# Side-chain swaps in a nanobody against a PPC domain protein

The target was a PPC domain-containing DNA-binding protein from Chryseobacterium.

Target sequence: MNSQIVTGNLWTAHKIEDCYIVKLQDKANITEALNDFIAYEKIKSGNISGVGIVKEMTLRFLDPTVKQYLYTHLNNPIDVQDISGCISESEGKPVLFLNATMEWKNETTLSGQLMDAKVYGCTEFLFYSINNTEMFTEKCLNLGKTSSWSFN

Starting nanobody, numbered sequentially along the chain: QVQLVESGGRLVQTGGSLRLSCAASGDTLSDYDFGWFRQAPGKEREFVAAIRSDGNTTYYADSVAGRFTISRDNAKNTVALQMNSLKPEDTAIYYCAAARGNGRLGDYSYWGQGTQVTVSS

Co-folded model of the target and the binder:
Amino acid sequence: MNSQIVTGNLWTAHKIEDCYIVKLQDKANITEALNDFIAYEKIKSGNISGVGIVKEMTLRFLDPTVKQYLYTHLNNPIDVQDISGCISESEGKPVLFLNATMEWKNETTLSGQLMDAKVYGCTEFLFYSINNTEMFTEKCLNLGKTSSWSFN
Amino acid sequence: QVQLVESGGRLVQTGGSLRLSCAASGDTLSDYDFGWFRQAPGKEREFVAAIRSDGNTTYYADSVAGRFTISRDNAKNTVALQMNSLKPEDTAIYYCAAARGNGRLGDYSYWGQGTQVTVSS
Repeated sequence: MNSQIVTGNLWTAHKIEDCYIVKLQDKANITEALNDFIAYEKIKSGNISGVGIVKEMTLRFLDPTVKQYLYTHLNNPIDVQDISGCISESEGKPVLFLNATMEWKNETTLSGQLMDAKVYGCTEFLFYSINNTEMFTEKCLNLGKTSSWSFN
Repeated sequence: QVQLVESGGRLVQTGGSLRLSCAASGDTLSDYDFGWFRQAPGKEREFVAAIRSDGNTTYYADSVAGRFTISRDNAKNTVALQMNSLKPEDTAIYYCAAARGNGRLGDYSYWGQGTQVTVSS
């Protein structure tokens, strides 16, 4: 079993064959850190998933009440139950799409495209490499358009 | 009962900035969510921005995200909308609205009279 540790700015990755366990340090900007990992390891395509507590989070989602896509900014730390997404090539460059899901006030679920967030403590991701096909690329680029509901 | 009075709307040039204010009076306003809506001639009223009673959760329509900032001052009972990088399509009557906290984003019970914002080319 091949394994190695790679270290970058505010992130550490443990590579095991085609899989990475990527840990982001406290205060890391998630999108900046993950994109740095992607560039450093020359990732072109695959799926990524993670969990953790984040703050200063920006989500984009469709709100059914106002029937519009909205950006919400959540400043306080919140436990995100699922951060999932993909990496795919668009015009020769890797692009990262993330979706976050969390329980919100009064037992509601909030889900949407994770535009940015800052790590509060530690956030851990699992990356699997997947061959970049036209079908995968199209599906990945559409992940950020997944609808979510704000349950207040 | 809550009463809302908007102010600050005027004519500005494309690329300019403008700050709208909403003075609120009535019940214990710290328990209320506040929002801004706008309506252009011939169009339906649309959501612009909202801020929850906790002061830490804000919402923005896709069309204004990154350009507009909503804020509140519970000591002064005011809600503000800072509008930057204004575009002609931002031309509308802007309305302040309020709802008791824990409500749905779009269930606003109290509305102001509106203030006109005009963005010239």

All structures here were computed, and every gain, loss or lack of change in binding was a prediction rather than a measurement.

## Mutant 1

The nanobody received two swaps, T to E at position 57 in CDR2 and R to Y at position 104 in CDR3. T57 had rested against target L74, while R104 had only grazed target T65 and N152. The pair was predicted to boost binding and was carried forward. E57 kept the L74 contact, reached target W104 and formed a salt bridge with target K105. Y104 hydrogen-bonded to target D63 and lay against L70. Either the charge pairing or the aromatic packing could explain the gain.

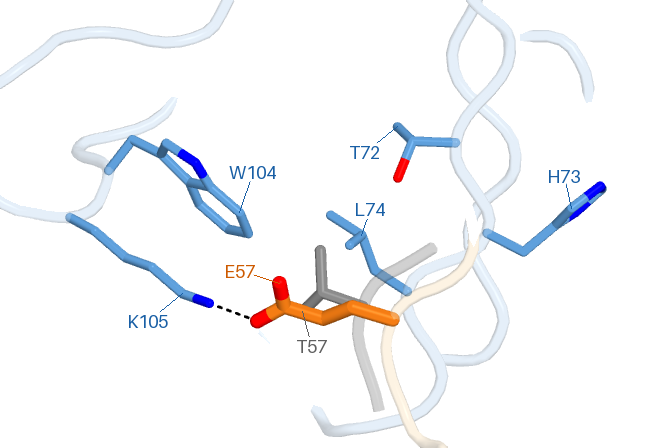
T to E at position 57, with the old side chain gray, the new one orange, and target residues including L74, W104 and K105 blue. Only one of the repeated predictions is pictured each time, with dashes for its possible hydrogen bonds; the description keeps to bonds found in a majority of the models.

## Mutant 2

A single CDR2 swap, R to L at position 52, replaced an arginine lying near target K105. It was predicted to be helpful and joined the best design so far. L52 hardly met K105, so the benefit probably came from removing repulsion between positive charges.

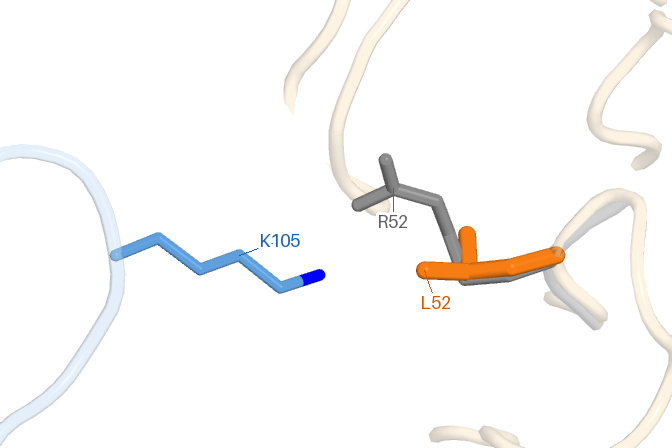
R to L at position 52, beside target K105.

## Mutant 3

This mutant combined D to S at position 54 with E to V at position 57. D54 had brushed target N76, and E57 had engaged target L74, W104 and K105. Predicted binding diminished sharply, and neither swap was kept. S54 made no lasting contact and V57 retained only W104, making the lost salt bridge a plausible cause.

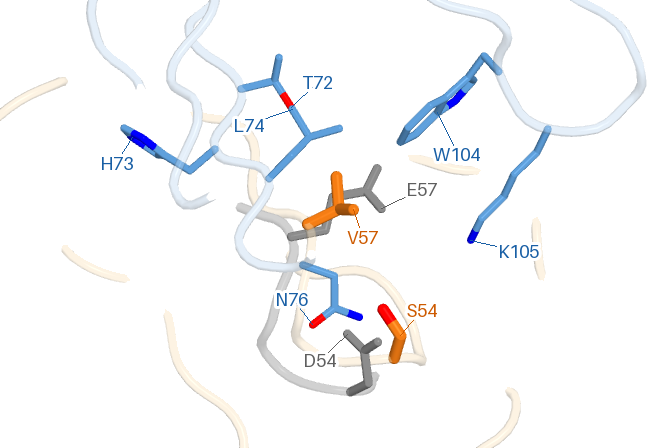
D to S at position 54 and E to V at position 57, near target N76, W104 and K105.

## Mutant 4

The swaps were Y to N at position 59 in CDR2 and G to K at position 103 in CDR3. Y59 had leaned on target F61 and T72, whereas G103 had no stable partner. Together they were predicted to boost binding, and both were retained. N59 hydrogen-bonded to T72, and K103 reached target N106. Nanobody framework residue F47 gained contacts with target V66 and Q68, although nanobody T58 lost its bond to T72 and Y104 left target L70. The new contacts apparently outweighed the losses, but neither swap could be credited alone.

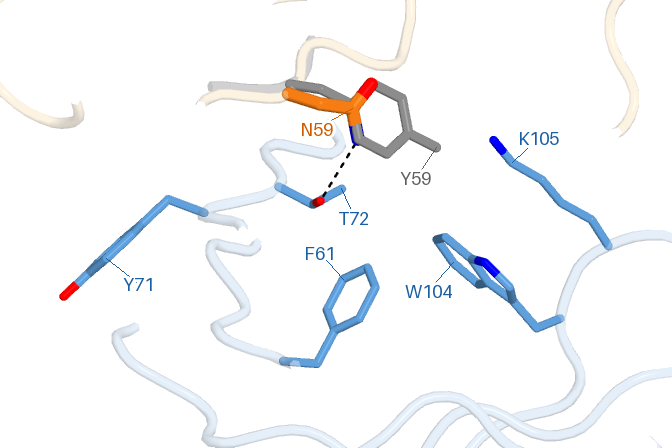
Y to N at position 59, near target F61 and T72.

## Mutant 5

L to I at position 52 accompanied L to F at position 105. L52 had lightly touched target K105, and L105 had skimmed target D63, T65, V66 and L70. The combination was predicted to be very harmful and was dropped. F105 pressed against D63, V66 and L70, but I52 made no stable contact, and nanobody N56 lost its side-chain hydrogen bonds to the target backbone. The bulkier ring may have shifted the nanobody.

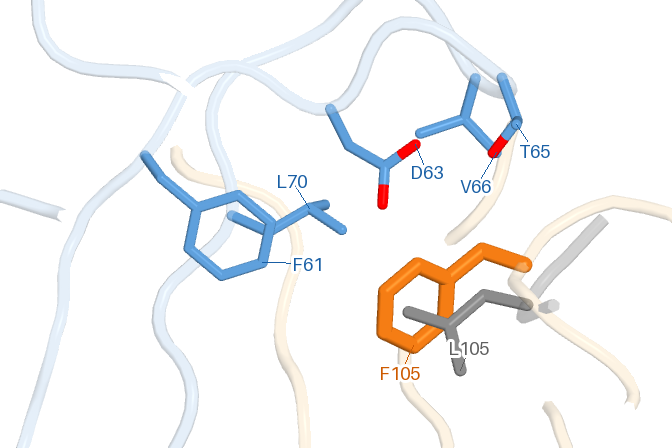
L to F at position 105, among target D63, V66 and L70.

## Mutant 6

CDR2 was changed by N to T at position 56 and T to D at position 58. N56 had touched target L74 and hydrogen-bonded to the backbone of N75 and N76, while T58 had paired backbones with target H73. The swaps were predicted to diminish binding greatly and were discarded. No reliable bound arrangement emerged, so the cause could not be traced to particular contacts.

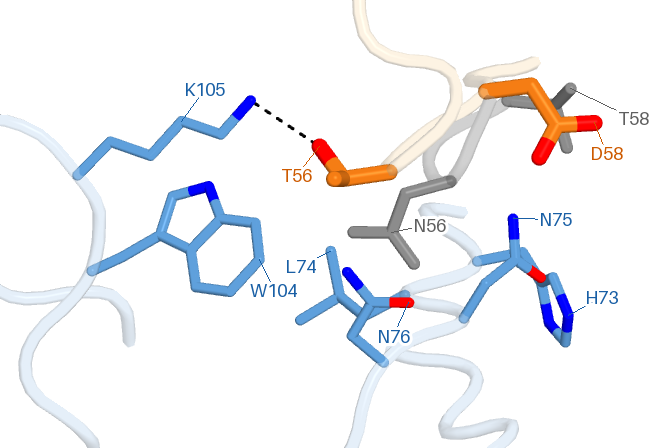
N to T at position 56 and T to D at position 58, near target H73, N75 and N76.

## Mutant 7

The same residues, facing target H73 through N76, underwent N to S at position 56 and T to E at position 58. A large predicted loss of binding ruled this mutant out. Both backbone pairings survived, but S56 lacked asparagine's side-chain bonds, and nanobody E57 lost its salt bridge to target K105. Serine may have been too short, though an effect of the added charge could not be excluded.

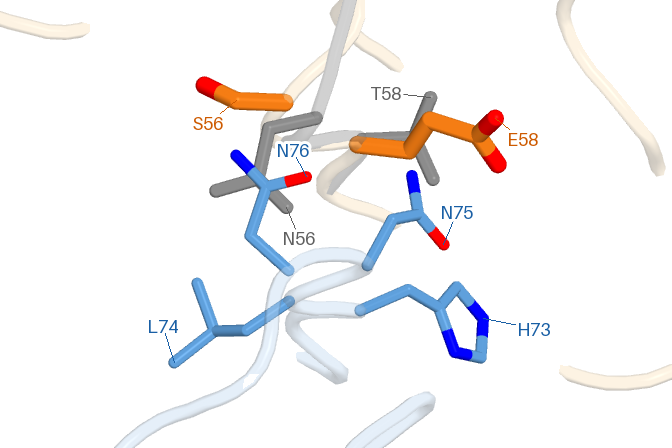
N to S at position 56 and T to E at position 58, along target H73 through N76.

## Mutant 8

This mutant carried E to Q at position 57 and N to R at position 59. E57 had contacted target T72, L74, W104 and K105, and N59 had hydrogen-bonded to T72. Predicted to be strongly harmful, the pair was set aside. Both new residues touched only T72, and nanobody N56 lost hydrogen bonds. Removing a negative charge and adding a positive one probably suited the surface around K105 poorly.

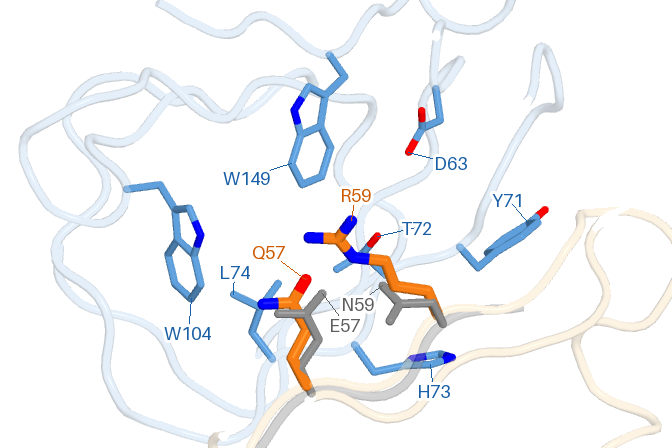
E to Q at position 57 and N to R at position 59, near target T72, L74 and W104.

## Mutant 9

G to I at position 55 was paired with N to D at position 56. G55 had just reached target N75, next to the bonds N56 made with N75 and N76. Binding was predicted to fall steeply, and the best design so far stood. The complex could not be modelled with confidence. Isoleucine may have strained the loop, or aspartate may have fitted poorly.

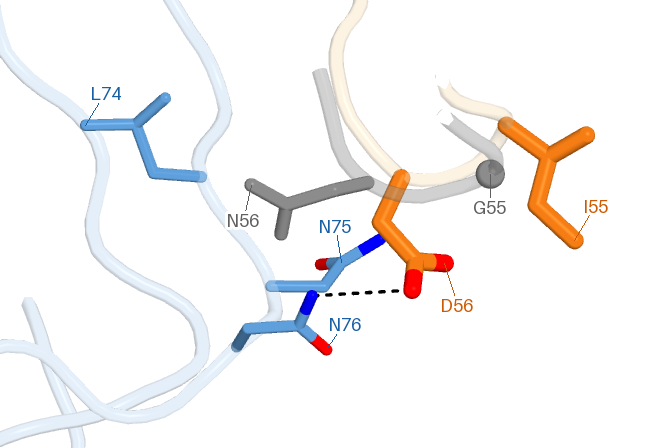
G to I at position 55 and N to D at position 56, beside target L74, N75 and N76.

## Mutant 10

The swaps were L to D at position 52 and Y to N at position 104. L52 had grazed target K105, and Y104 by now lay against target T65, W149 and F151. They were predicted to be harmless but offered no advantage and were not adopted. D52 formed no salt bridge with K105, and N104 kept only T65. The aromatic contacts thus seemed dispensable, unless the other swap or a new bond from nanobody N56 to target N76 compensated.

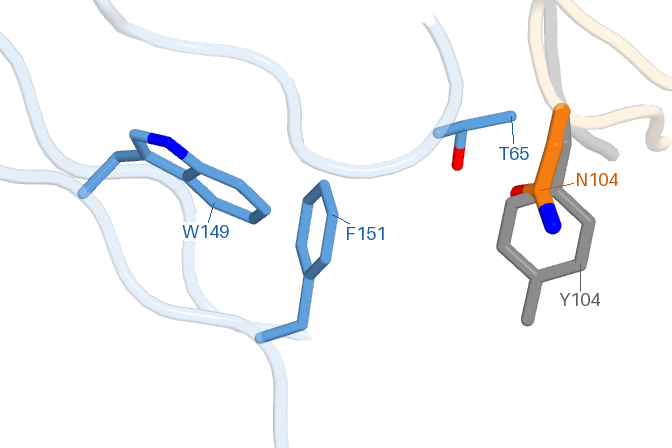
Y to N at position 104, near target T65, W149 and F151.

## Mutant 11

L to V at position 52 shortened the side chain bordering target K105. Predicted binding was essentially unchanged, and leucine stayed. V52 had no persistent contact, and neighbouring contacts rearranged. This fitted the idea that position 52 mainly needed to avoid a positive charge.

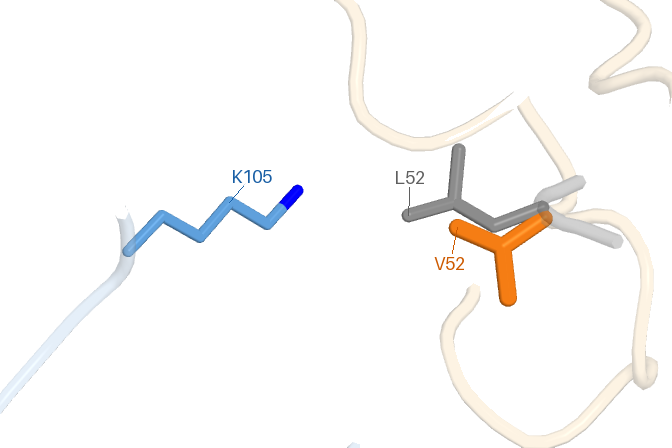
L to V at position 52, beside target K105.

## Mutant 12

T to G at position 58 came with Y to I at position 104. T58 had bonded to the backbone of target H73, and Y104 had met target T65, W149 and F151. The mutant was rejected, with binding predicted to diminish markedly. Its placement on the target was uncertain, but a flexible glycine may have loosened the paired strand.

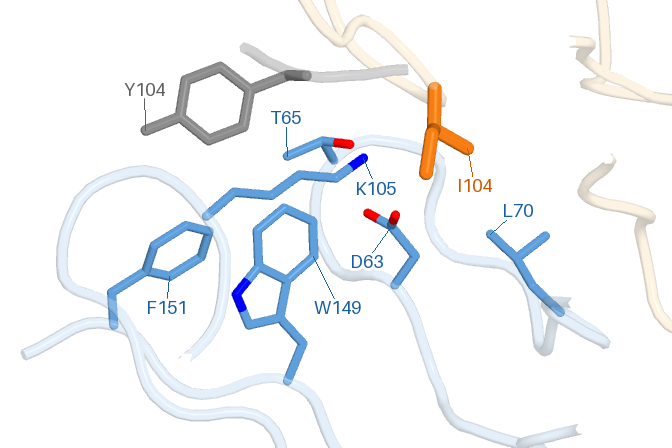
Y to I at position 104, laid onto the earlier design's pose near target T65, W149 and F151.

## Mutant 13

Two glycines were replaced, G to R at position 55 and G to A at position 106. The former had brushed target N75, the latter target T65 and V66. These swaps were predicted to be highly harmful and were not kept. No dependable complex was available to explain why, though either site may have required glycine's small size or backbone freedom.

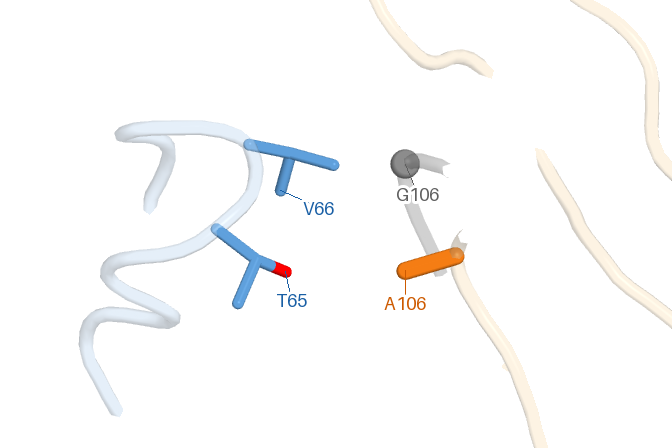
G to A at position 106, laid onto the earlier design's pose near target T65 and V66.

## Mutant 14

CDR3 received Y to D at position 104 and L to Y at position 105. Y104 had contacted target T65, W149 and F151, while L105 had sat loosely by target D63, T65, V66 and L70. Predicted binding dropped far below that of the best design so far, which remained in place. D104 lost stable contact, Y105 met only L70, and nanobody F47 parted from target V66 and Q68. Repulsion from target D63 or crowding by the new ring could have been responsible.

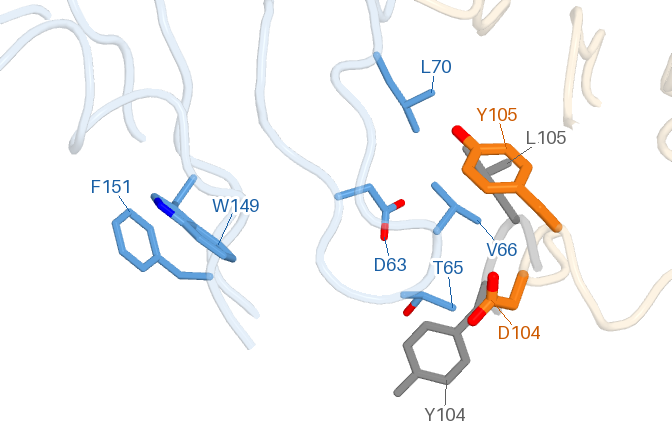
Y to D at position 104 and L to Y at position 105, near target D63, L70 and W149.

## Mutant 15

N to D at position 56 was made alone, replacing the amide that had bonded to the backbone of target N75 and N76. The swap was predicted to be severely harmful and was discarded. D56 still hydrogen-bonded to both residues, so the contacts did not readily explain the loss. Partly burying a charge against the backbone may have been costly.

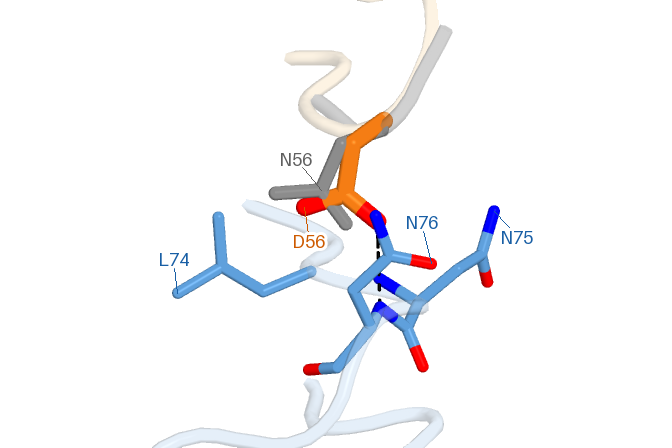
N to D at position 56, beside target L74, N75 and N76.

## Mutant 16

N to R at position 56 was combined with E to G at position 57. N56 had held target N75 and N76, and E57 had paired with target K105 while touching T72, L74 and W104. The swaps were predicted to diminish binding drastically, and neither was retained. No trustworthy pose was found, plausibly because both the amide and the acidic side chain were gone.

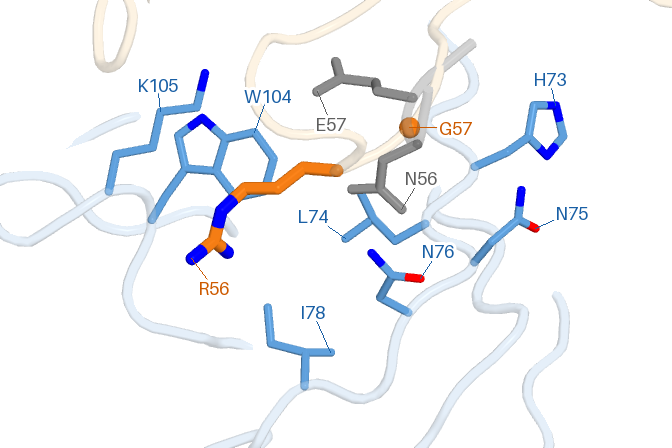
N to R at position 56 and E to G at position 57, near target N75, N76 and K105.

## What the predictions favored

Mutant 4 was the best design overall, with predicted binding far better than at the start. It carried L52, E57, N59, K103 and Y104.

Final sequence: QVQLVESGGRLVQTGGSLRLSCAASGDTLSDYDFGWFRQAPGKEREFVAAILSDGNETNYADSVAGRFTISRDNAKNTVALQMNSLKPEDTAIYYCAAARGNKYLGDYSYWGQGTQVTVSS

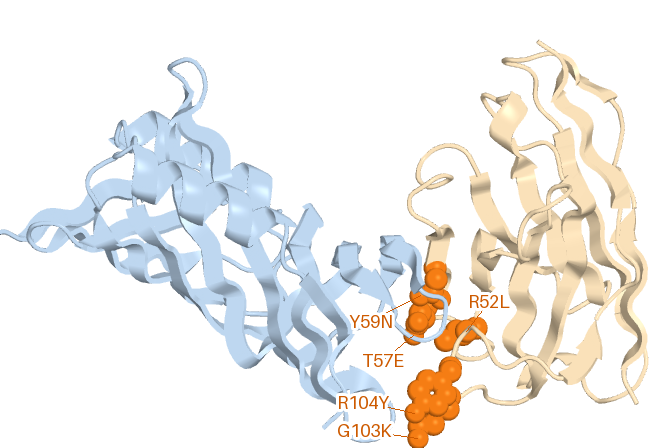
The final complex, with the target pale blue, the nanobody pale orange and side chains differing from the start as orange spheres.

The predictions favored a nanobody whose CDR2 and adjoining framework ran alongside target Y69 through N75, pairing backbones through positions 56, 58, 60 and 62. Framework residues, never varied, supplied packing from F47, Y60 and A65 and a salt bridge from D62 to target R60.

The clearest side-chain preferences were a neutral asparagine at position 56 and removal of the arginine at 52, near target K105. Paired swaps also pointed to glutamate at 57 to complement that lysine, threonine at 58 and a small hydrogen-bonding residue at 59. In CDR3, K103 and Y104 added contacts, though their individual value was unresolved.

Predicted binding suffered in every mutant that replaced N56, E57 or T58, substituted the glycines at 55 or 106, or put an aromatic ring at 105. Of these warnings, only the one against aspartate at 56 rested on an isolated swap.